Target, the bacterial large ribosomal subunit protein uL30: MSEERRQDPVRKIRVQYYRSAIGRSKHQKRIIRSMGFTKLNQIIEQPDTPAIRGAIAKVPHLLRIVE

Starting nanobody: QVQLVESGGGMVQPGGSLRLSCAASGFTISGDQMSWVRRAPGKGPEWVSTILVLIDLASYADSVKGRFTISRDNAKNTLYLQMNSLKPEDTALYYCARYTPTDGGRLDYHWGQGTQVTVSS

Here is the predicted structure of the unmutated complex.
Amino acid sequence: MSEERRQDPVRKIRVQYYRSAIGRSKHQKRIIRSMGFTKLNQIIEQPDTPAIRGAIAKVPHLLRIVE
Amino acid sequence: QVQLVESGGGMVQPGGSLRLSCAASGFTISGDQMSWVRRAPGKGPEWVSTILVLIDLASYADSVKGRFTISRDNAKNTLYLQMNSLKPEDTALYYCARYTPTDGGRLDYHWGQGTQVTVSS
């Protein structure tokens, strides 16, 4: 069994749900949910892909990249 | 109980097409991030495509953009990769992958055993 079976091939970025989606559109809430956030201020690793960066860019008032 | 089973690989000539399937069980793909990843001979894993299934948002590596299309059928709980205009450089073992966040904010990564694609004249 090689270590490669468990390696994630994609670099990760850390993303924070820093403002509540309460009162925001259904589409914005779905973006938050699609990225696995369940609590305000939660920080979750995400794969650094164009889809993920595009999703963050659609809701910059709710999500931010942190380091 | 989470399983991902890839199929649809084979040998094909340059310029040809293949459609890969990834049958998922033990979870419902409709709410997840799903990806295709490949490993060419002698190389490490390379990301190919990702779909955020809930919002139907897809992206591709520059090397496959315009030639490959990720899709899914939620009723069949199956992810697809349509590969057109195949090149010898696309020769690889192709895996589908599921990303799930953990309580600590790290991202778990699950994949199947893969399906071989060989592009050769």
């Amino acid at each position: 069994m090689s270590e490669e079976r468990r390696q994630d091939p994609v670099r990760k970025i850390r993303v924070q749900y820093y403002r509540s989606a309460i009162g925001r559109s259904k589409h914005q809430k779905r973006i938050i949910r699609s990225m696995g956030f369940t609590k305000l201020n939660q920080i979750i690793e995400q794969p650094d892909t164009p889809a993920i960066r595009g999703a963050i860019a659609k809701v910059p008032h709710l999500l931010r990249i942190v380091e | 109980q989470v399983q991902l089973v890839e199929s649809g690989g084979g040998m094909v000539q340059p310029g040809g097409s293949l459609r890969l399937s990834c049958a998922a069980s033990g979870f419902t793909i409709s709410g997840d991030q799903m990806s295709w990843v490949r490993r060419a001979p002698g190389k490490g894993p390379e990301w190919v495509s990702t779909i955020l299934v809930l919002i139907d948002l897809a992206s591709y590596a520059d090397s496959v953009k315009g030639r490959f299309t990720i899709s899914r059928d939620n009723a069949k709980n199956t992810l697809y990769l349509q590969m057109n205009s195949l090149k010898p450089e696309d020769t690889a073992l192709y895996y589908c992958a599921r990303y799930t966040p953990t309580d600590g904010g790290r991202l778990d990564y699950h994949w199947g055993q893969g399906t071989q694609v060989t592009v050769s004249s």

The site spanned a helical face of the target (Arg30 to Ser34, Pro50 to Lys58), a strand (Ile44 to Pro47) and the segment around Pro9. The binder's CDR2 lay on the helices, CDR3 ran along the strand, and framework residues gathered around target Pro9.

Numbering is sequential along each chain, not by an antibody scheme, and residues below are the binder's unless marked as the target's. All structures and binding outcomes here were computed, not measured.

## Step 1: Arg106

Histidine was put in place of Arg106, a CDR3 residue resting against target Glu45. The mutation was predicted to be neutral and was not kept. His106 retained the contact and added a hydrogen bond, while Tyr99 stopped packing against target Asp8. Arginine's charge seemed dispensable.

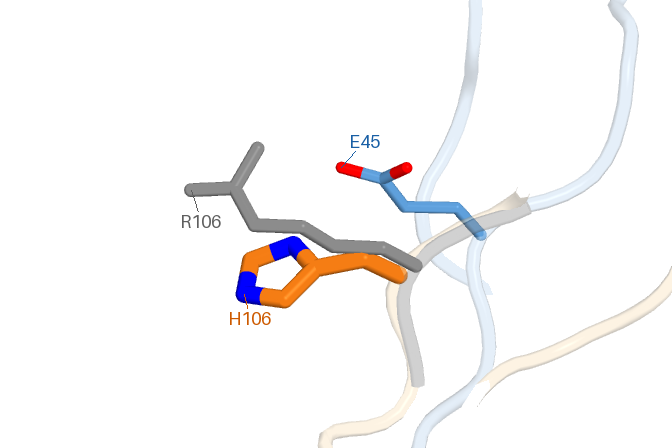
Histidine (orange) in place of Arg106 (gray), with target Glu45 (blue). Each close-up shows one of several predicted models, with close polar atoms joined by dashes; a bond that most other predictions lack is treated as absent in the text.

## Step 2: Ser59

Leucine went in place of Ser59 in CDR2, which touched target Pro50 and Ala51 and hydrogen-bonded to the latter's backbone. This was predicted to be deleterious, so the parent stayed. No reliable binding mode emerged, but leucine lacks the hydroxyl for that bond and may have crowded the helix.

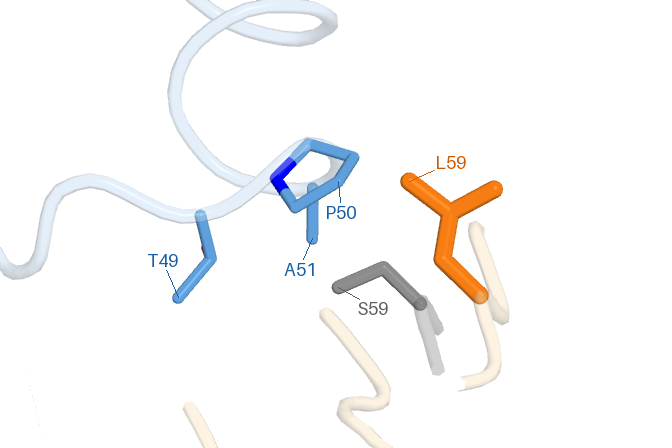
Leucine in place of Ser59, with target Thr49, Pro50 and Ala51.

## Step 3: Leu54 and Arg106

This step put serine in place of Leu54, which lay against target Arg33 and Ser34, and tyrosine in place of Arg106, beside target Glu45. The pair was predicted to be deleterious and was dropped. Ser54 only grazed target Ser34, as Tyr106 did target Glu45, and Leu107 lost its backbone hydrogen bond to that glutamate. Looser packing at either position could have been responsible.

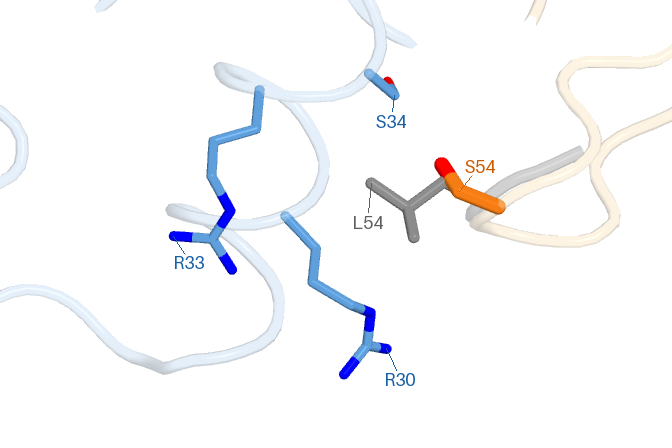
Serine in place of Leu54, with target Arg30, Arg33 and Ser34.

## Step 4: Leu57

Valine was tried in place of Leu57, which covered target Ala51 and Ala55 from CDR2. The predicted effect was neutral, leaving the parent unchanged. The shorter side chain hardly reached target Ala51, and Arg39 lost its salt bridge to target Glu4, suggesting that neither interaction was essential.

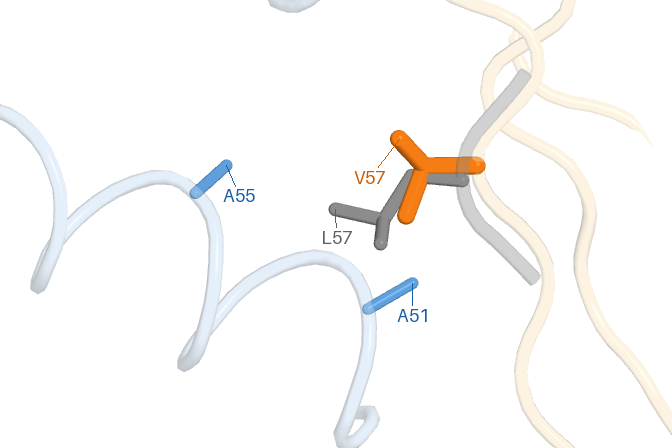
Valine in place of Leu57, with target Ala51 and Ala55.

## Step 5: Thr50

Arginine went in place of Thr50, a CDR2 residue in faint contact with target Thr49 and Ala51. Predicted to be deleterious, it was discarded. The complex could not be modelled with confidence; perhaps there was no room for a long, charged side chain.

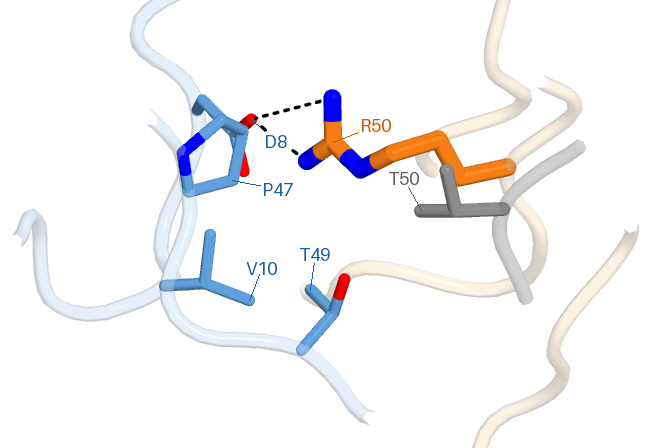
Arginine in place of Thr50, with target Asp8, Val10, Pro47 and Thr49.

## Step 6: Pro101

In CDR3, asparagine was put in place of Pro101, which leaned on target Ile44. The mutation was predicted to be neutral and was not retained. Asn101 kept that contact and hydrogen-bonded to the backbone of target Glu45, and Pro45 reached target Gln7. Losing the Arg39 salt bridge and Tyr99's contacts with target Asp8 may have offset these gains.

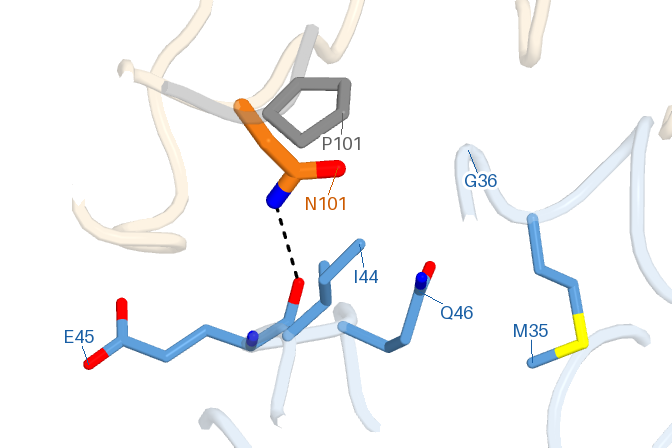
Asparagine in place of Pro101, with target Ile44, Glu45 and Gln46.

## Step 7: Leu107

Serine went in place of Leu107 in CDR3, which touched target Lys12, Glu45, Gln46 and Pro47 and hydrogen-bonded to the glutamate through its own backbone. This was predicted to be beneficial, and the variant became the parent.

Ser107 made little contact, but Tyr99 left target Asp8 to lie against target Lys12 and hydrogen-bond to the backbone of target Glu45. Pro45 also met target Gln7, while the Arg39 salt bridge disappeared. The smaller residue probably made room for the tyrosine at the strand.

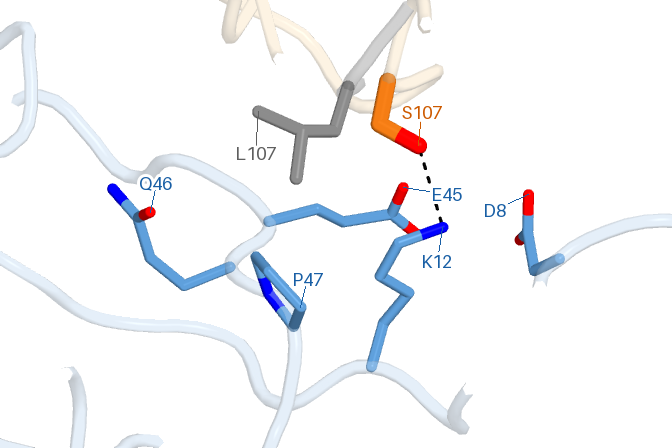
Serine in place of Leu107, with target Asp8, Lys12 and Glu45 to Pro47.

## Step 8: Leu52 and Tyr109

Proline in place of Leu52 was combined with phenylalanine in place of Tyr109. The leucine had rested on target Ala51 and Ile52, the tyrosine on target Pro9. Together they were predicted to be strongly deleterious and were dropped. No dependable structure resulted. Proline may have distorted CDR2, although the two mutations' effects could not be separated.

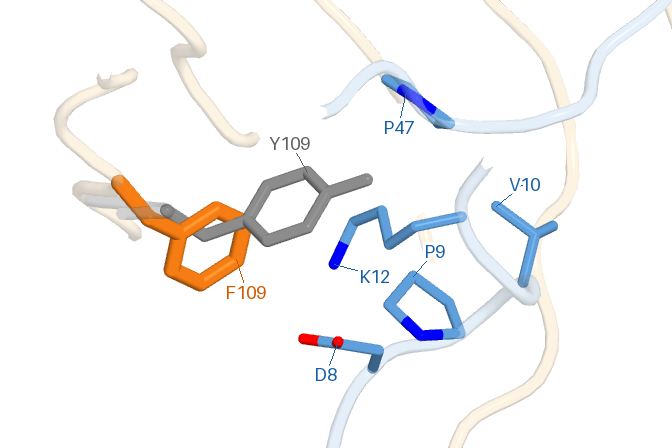
Phenylalanine in place of Tyr109, overlaid on the parent's pose, with target Asp8, Pro9 and Val10.

## Step 9: Leu52

Phenylalanine alone was put in place of Leu52, against target Ala51 and Ile52. It was predicted to be strongly deleterious, and the parent stood. The ring kept both contacts and added target Met35 and Ala55. Thr50 and Ile55 gained contacts too, but Gln33 lost target Pro47 and Leu54 lost target Arg33. The extra bulk plausibly disturbed its neighbours' fit.

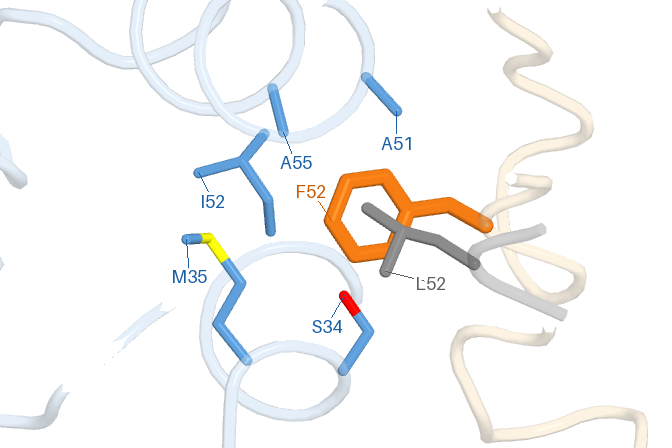
Phenylalanine in place of Leu52, with target Met35, Ala51, Ile52 and Ala55.

## Step 10: Gly105

Asparagine went in place of Gly105, which in this parent only brushed target Glu45. The prediction was neutral, and glycine stayed. Asn105 made equally scant contact, so its side chain apparently had little to offer.

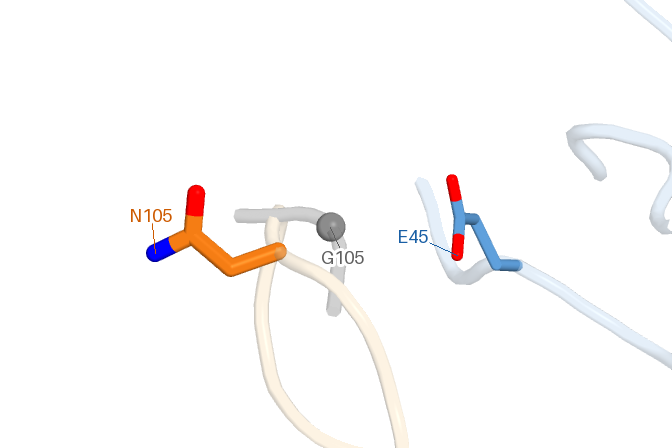
Asparagine in place of Gly105, with target Glu45.

## Step 11: Gly104 and Ser107

CDR3 received arginine in place of Gly104 and glycine in place of Ser107. Gly104 had lightly touched target Ile43, and Ser107 had grazed target Lys12 and Glu45. The pair was predicted to be beneficial, and both were carried forward. Arg104 found no consistent partner and Gly107 remained in marginal contact, so the contacts did not explain the gain or show which mutation supplied it.

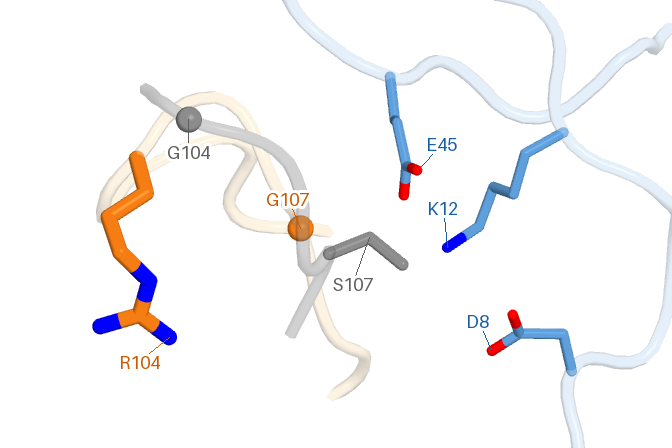
Arginine in place of Gly104 and glycine in place of Ser107, with target Asp8, Lys12 and Glu45.

## Step 12: Leu52

Glycine was tried in place of Leu52, the partner of target Ala51 and Ile52. The predicted effect was strongly deleterious, and leucine was retained. The binder could not be placed reliably. Removing the side chain probably left a hydrophobic gap and loosened CDR2.

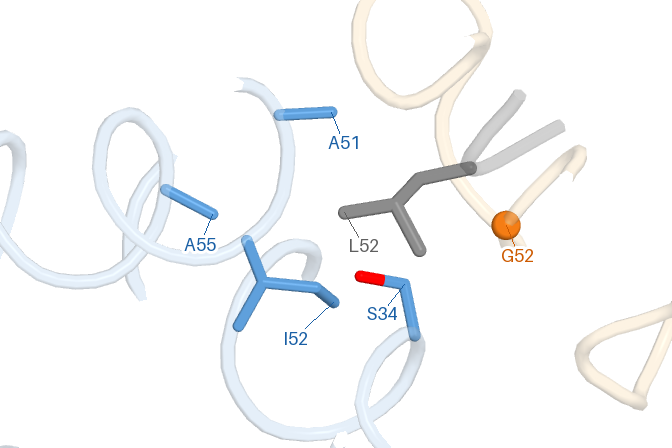
Glycine in place of Leu52, with target Ser34, Ala51, Ile52 and Ala55.

## Step 13: Leu54 and Ser59

Tyrosine went in place of Leu54, now touching target Arg30, Arg33 and Ser34, and valine in place of Ser59, hydrogen-bonded to target Ala51. Predicted to be strongly deleterious, the pair was discarded. Its contacts were uncertain. Valine could not supply serine's hydrogen bond, and the tyrosine ring may also have fitted poorly.

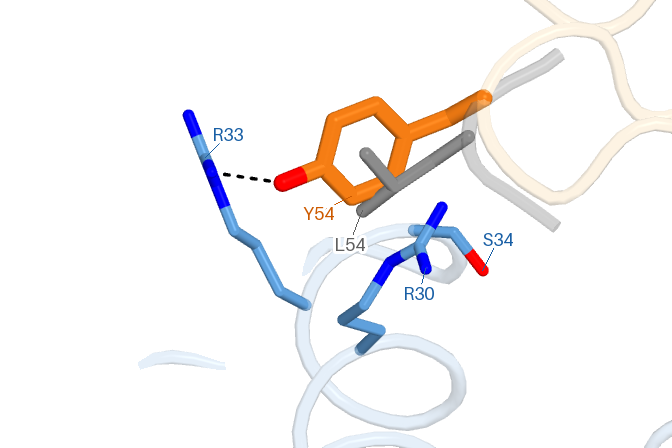
Tyrosine in place of Leu54, with target Arg30, Arg33 and Ser34.

## Step 14: Leu54 and Ser59

At the same two helix contacts, arginine was put in place of Leu54 and tyrosine in place of Ser59. This too was predicted to be strongly deleterious and was dropped. No trustworthy complex emerged. Arg54 might have been repelled by target Arg30 and Arg33, or Tyr59 might have been too large.

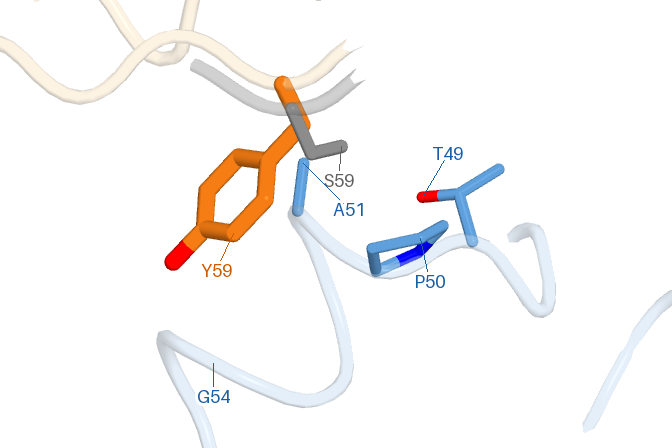
Tyrosine in place of Ser59, with target Thr49, Pro50, Ala51 and Gly54.

## Step 15: Gln33

Leucine went in place of Gln33 in CDR1, which hydrogen-bonded to target Gln46 and touched target Pro47 and Ile52. The mutation was predicted to be deleterious, so glutamine stayed. Leu33 preserved the packing but lost the hydrogen bond, suggesting that the polar amide mattered.

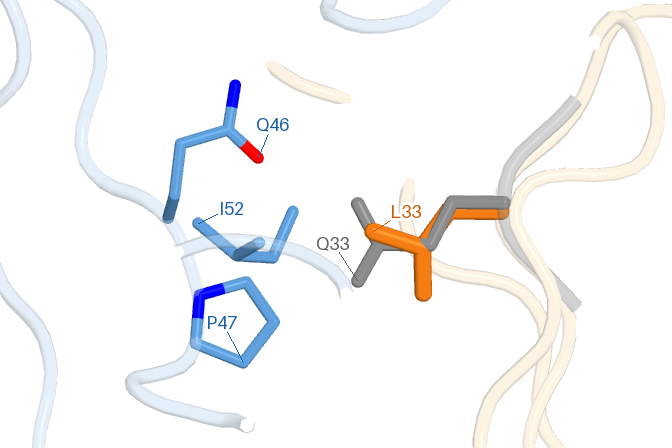
Leucine in place of Gln33, with target Gln46, Pro47 and Ile52.

## Step 16: Pro101

Valine was put in place of Pro101, still against target Ile44. It was predicted to be beneficial and entered the parent. Val101 held the same contact, while the Gly107 backbone gained hydrogen bonds to target Lys12 and Glu45. Valine may have relaxed the loop while preserving hydrophobic packing, a combination that polar asparagine had not offered in an earlier parent.

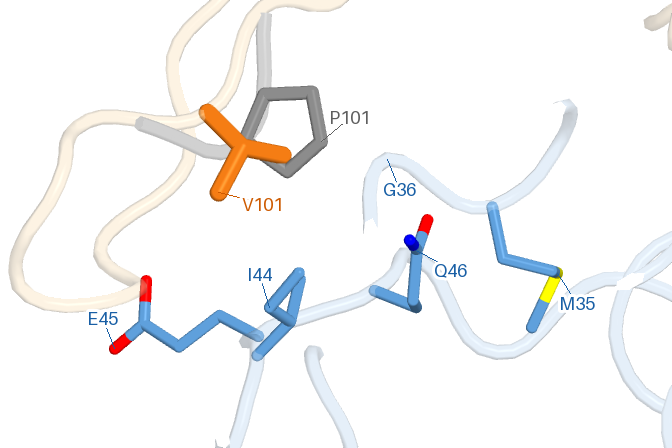
Valine in place of Pro101, with target Ile44, Glu45 and Gln46.

## Step 17: Gly107

Alanine went in place of Gly107, whose backbone bonded to target Lys12 and Glu45. The added methyl group was predicted to be strongly deleterious and was not kept. Ala107 touched target Lys12 but no longer hydrogen-bonded to it. Although Arg106 gained packing against target Glu45, Tyr99 lost it, and Pro45 and Tyr109 drew away from target Pro9. This loop arrangement probably depended on glycine's small size or flexibility.

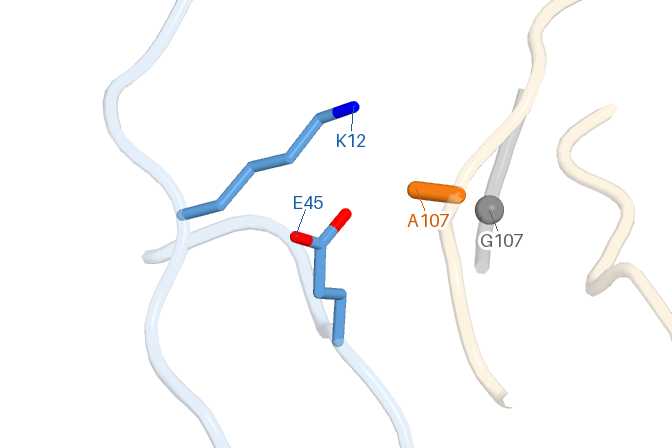
Alanine in place of Gly107, with target Lys12 and Glu45.

## Step 18: Leu57 and Ala58

Glutamate in place of Leu57 came with isoleucine in place of Ala58. The leucine had covered target Ala51, Ala55 and Lys58, while the alanine just grazed target Ala51. The pair was predicted to be neutral, and the parent stayed. Ile58 remained peripheral. Glu57 still touched target Ala51 and formed a salt bridge with target Lys58, perhaps compensating for lost packing.

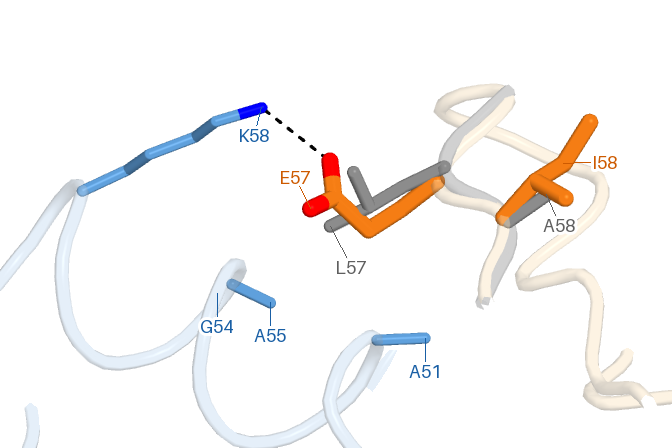
Glutamate in place of Leu57 and isoleucine in place of Ala58, with target Ala51, Ala55 and Lys58.

## What the predictions favored

The best design, from step 16: QVQLVESGGGMVQPGGSLRLSCAASGFTISGDQMSWVRRAPGKGPEWVSTILVLIDLASYADSVKGRFTISRDNAKNTLYLQMNSLKPEDTALYYCARYTVTDRGRGDYHWGQGTQVTVSS

It carried Val101, Arg104 and Gly107, all in CDR3, and was predicted to be far better than the start, with a confidently modelled interface.

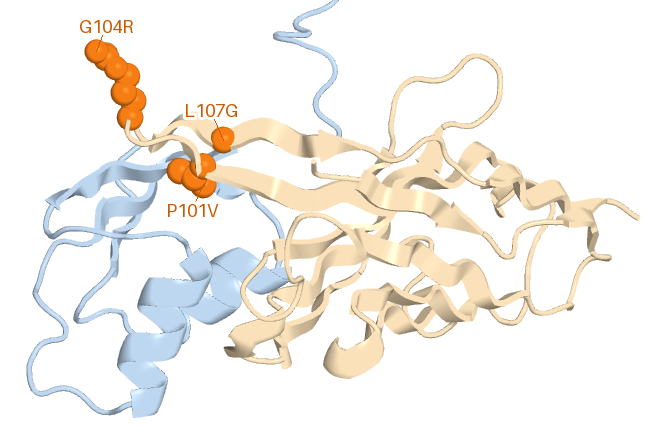
The final complex, with the target pale blue, the binder pale orange and the mutated side chains as orange spheres.

On the target's helices, the predictions favored aliphatic residues at 52, 54 and 55, although 55 was never varied, and a small hydrogen-bonding serine at 59. Along the strand, they favored Gln33 bonded to target Gln46, Val101 on target Ile44, and Tyr99 and the Gly107 backbone engaging target Lys12 and Glu45. Val37, Pro45, Trp47, Tyr109 and Trp111 enclosed target Pro9, though none was tested alone.

Positions 57, 58, 105 and 106 tolerated some change without predicted gain. The predictions argued against enlarging or removing the Leu52 side chain, arginine at 50, larger hydrophobic residues at 59, losing the amide at 33, and even alanine at 107 once that backbone had formed both hydrogen bonds.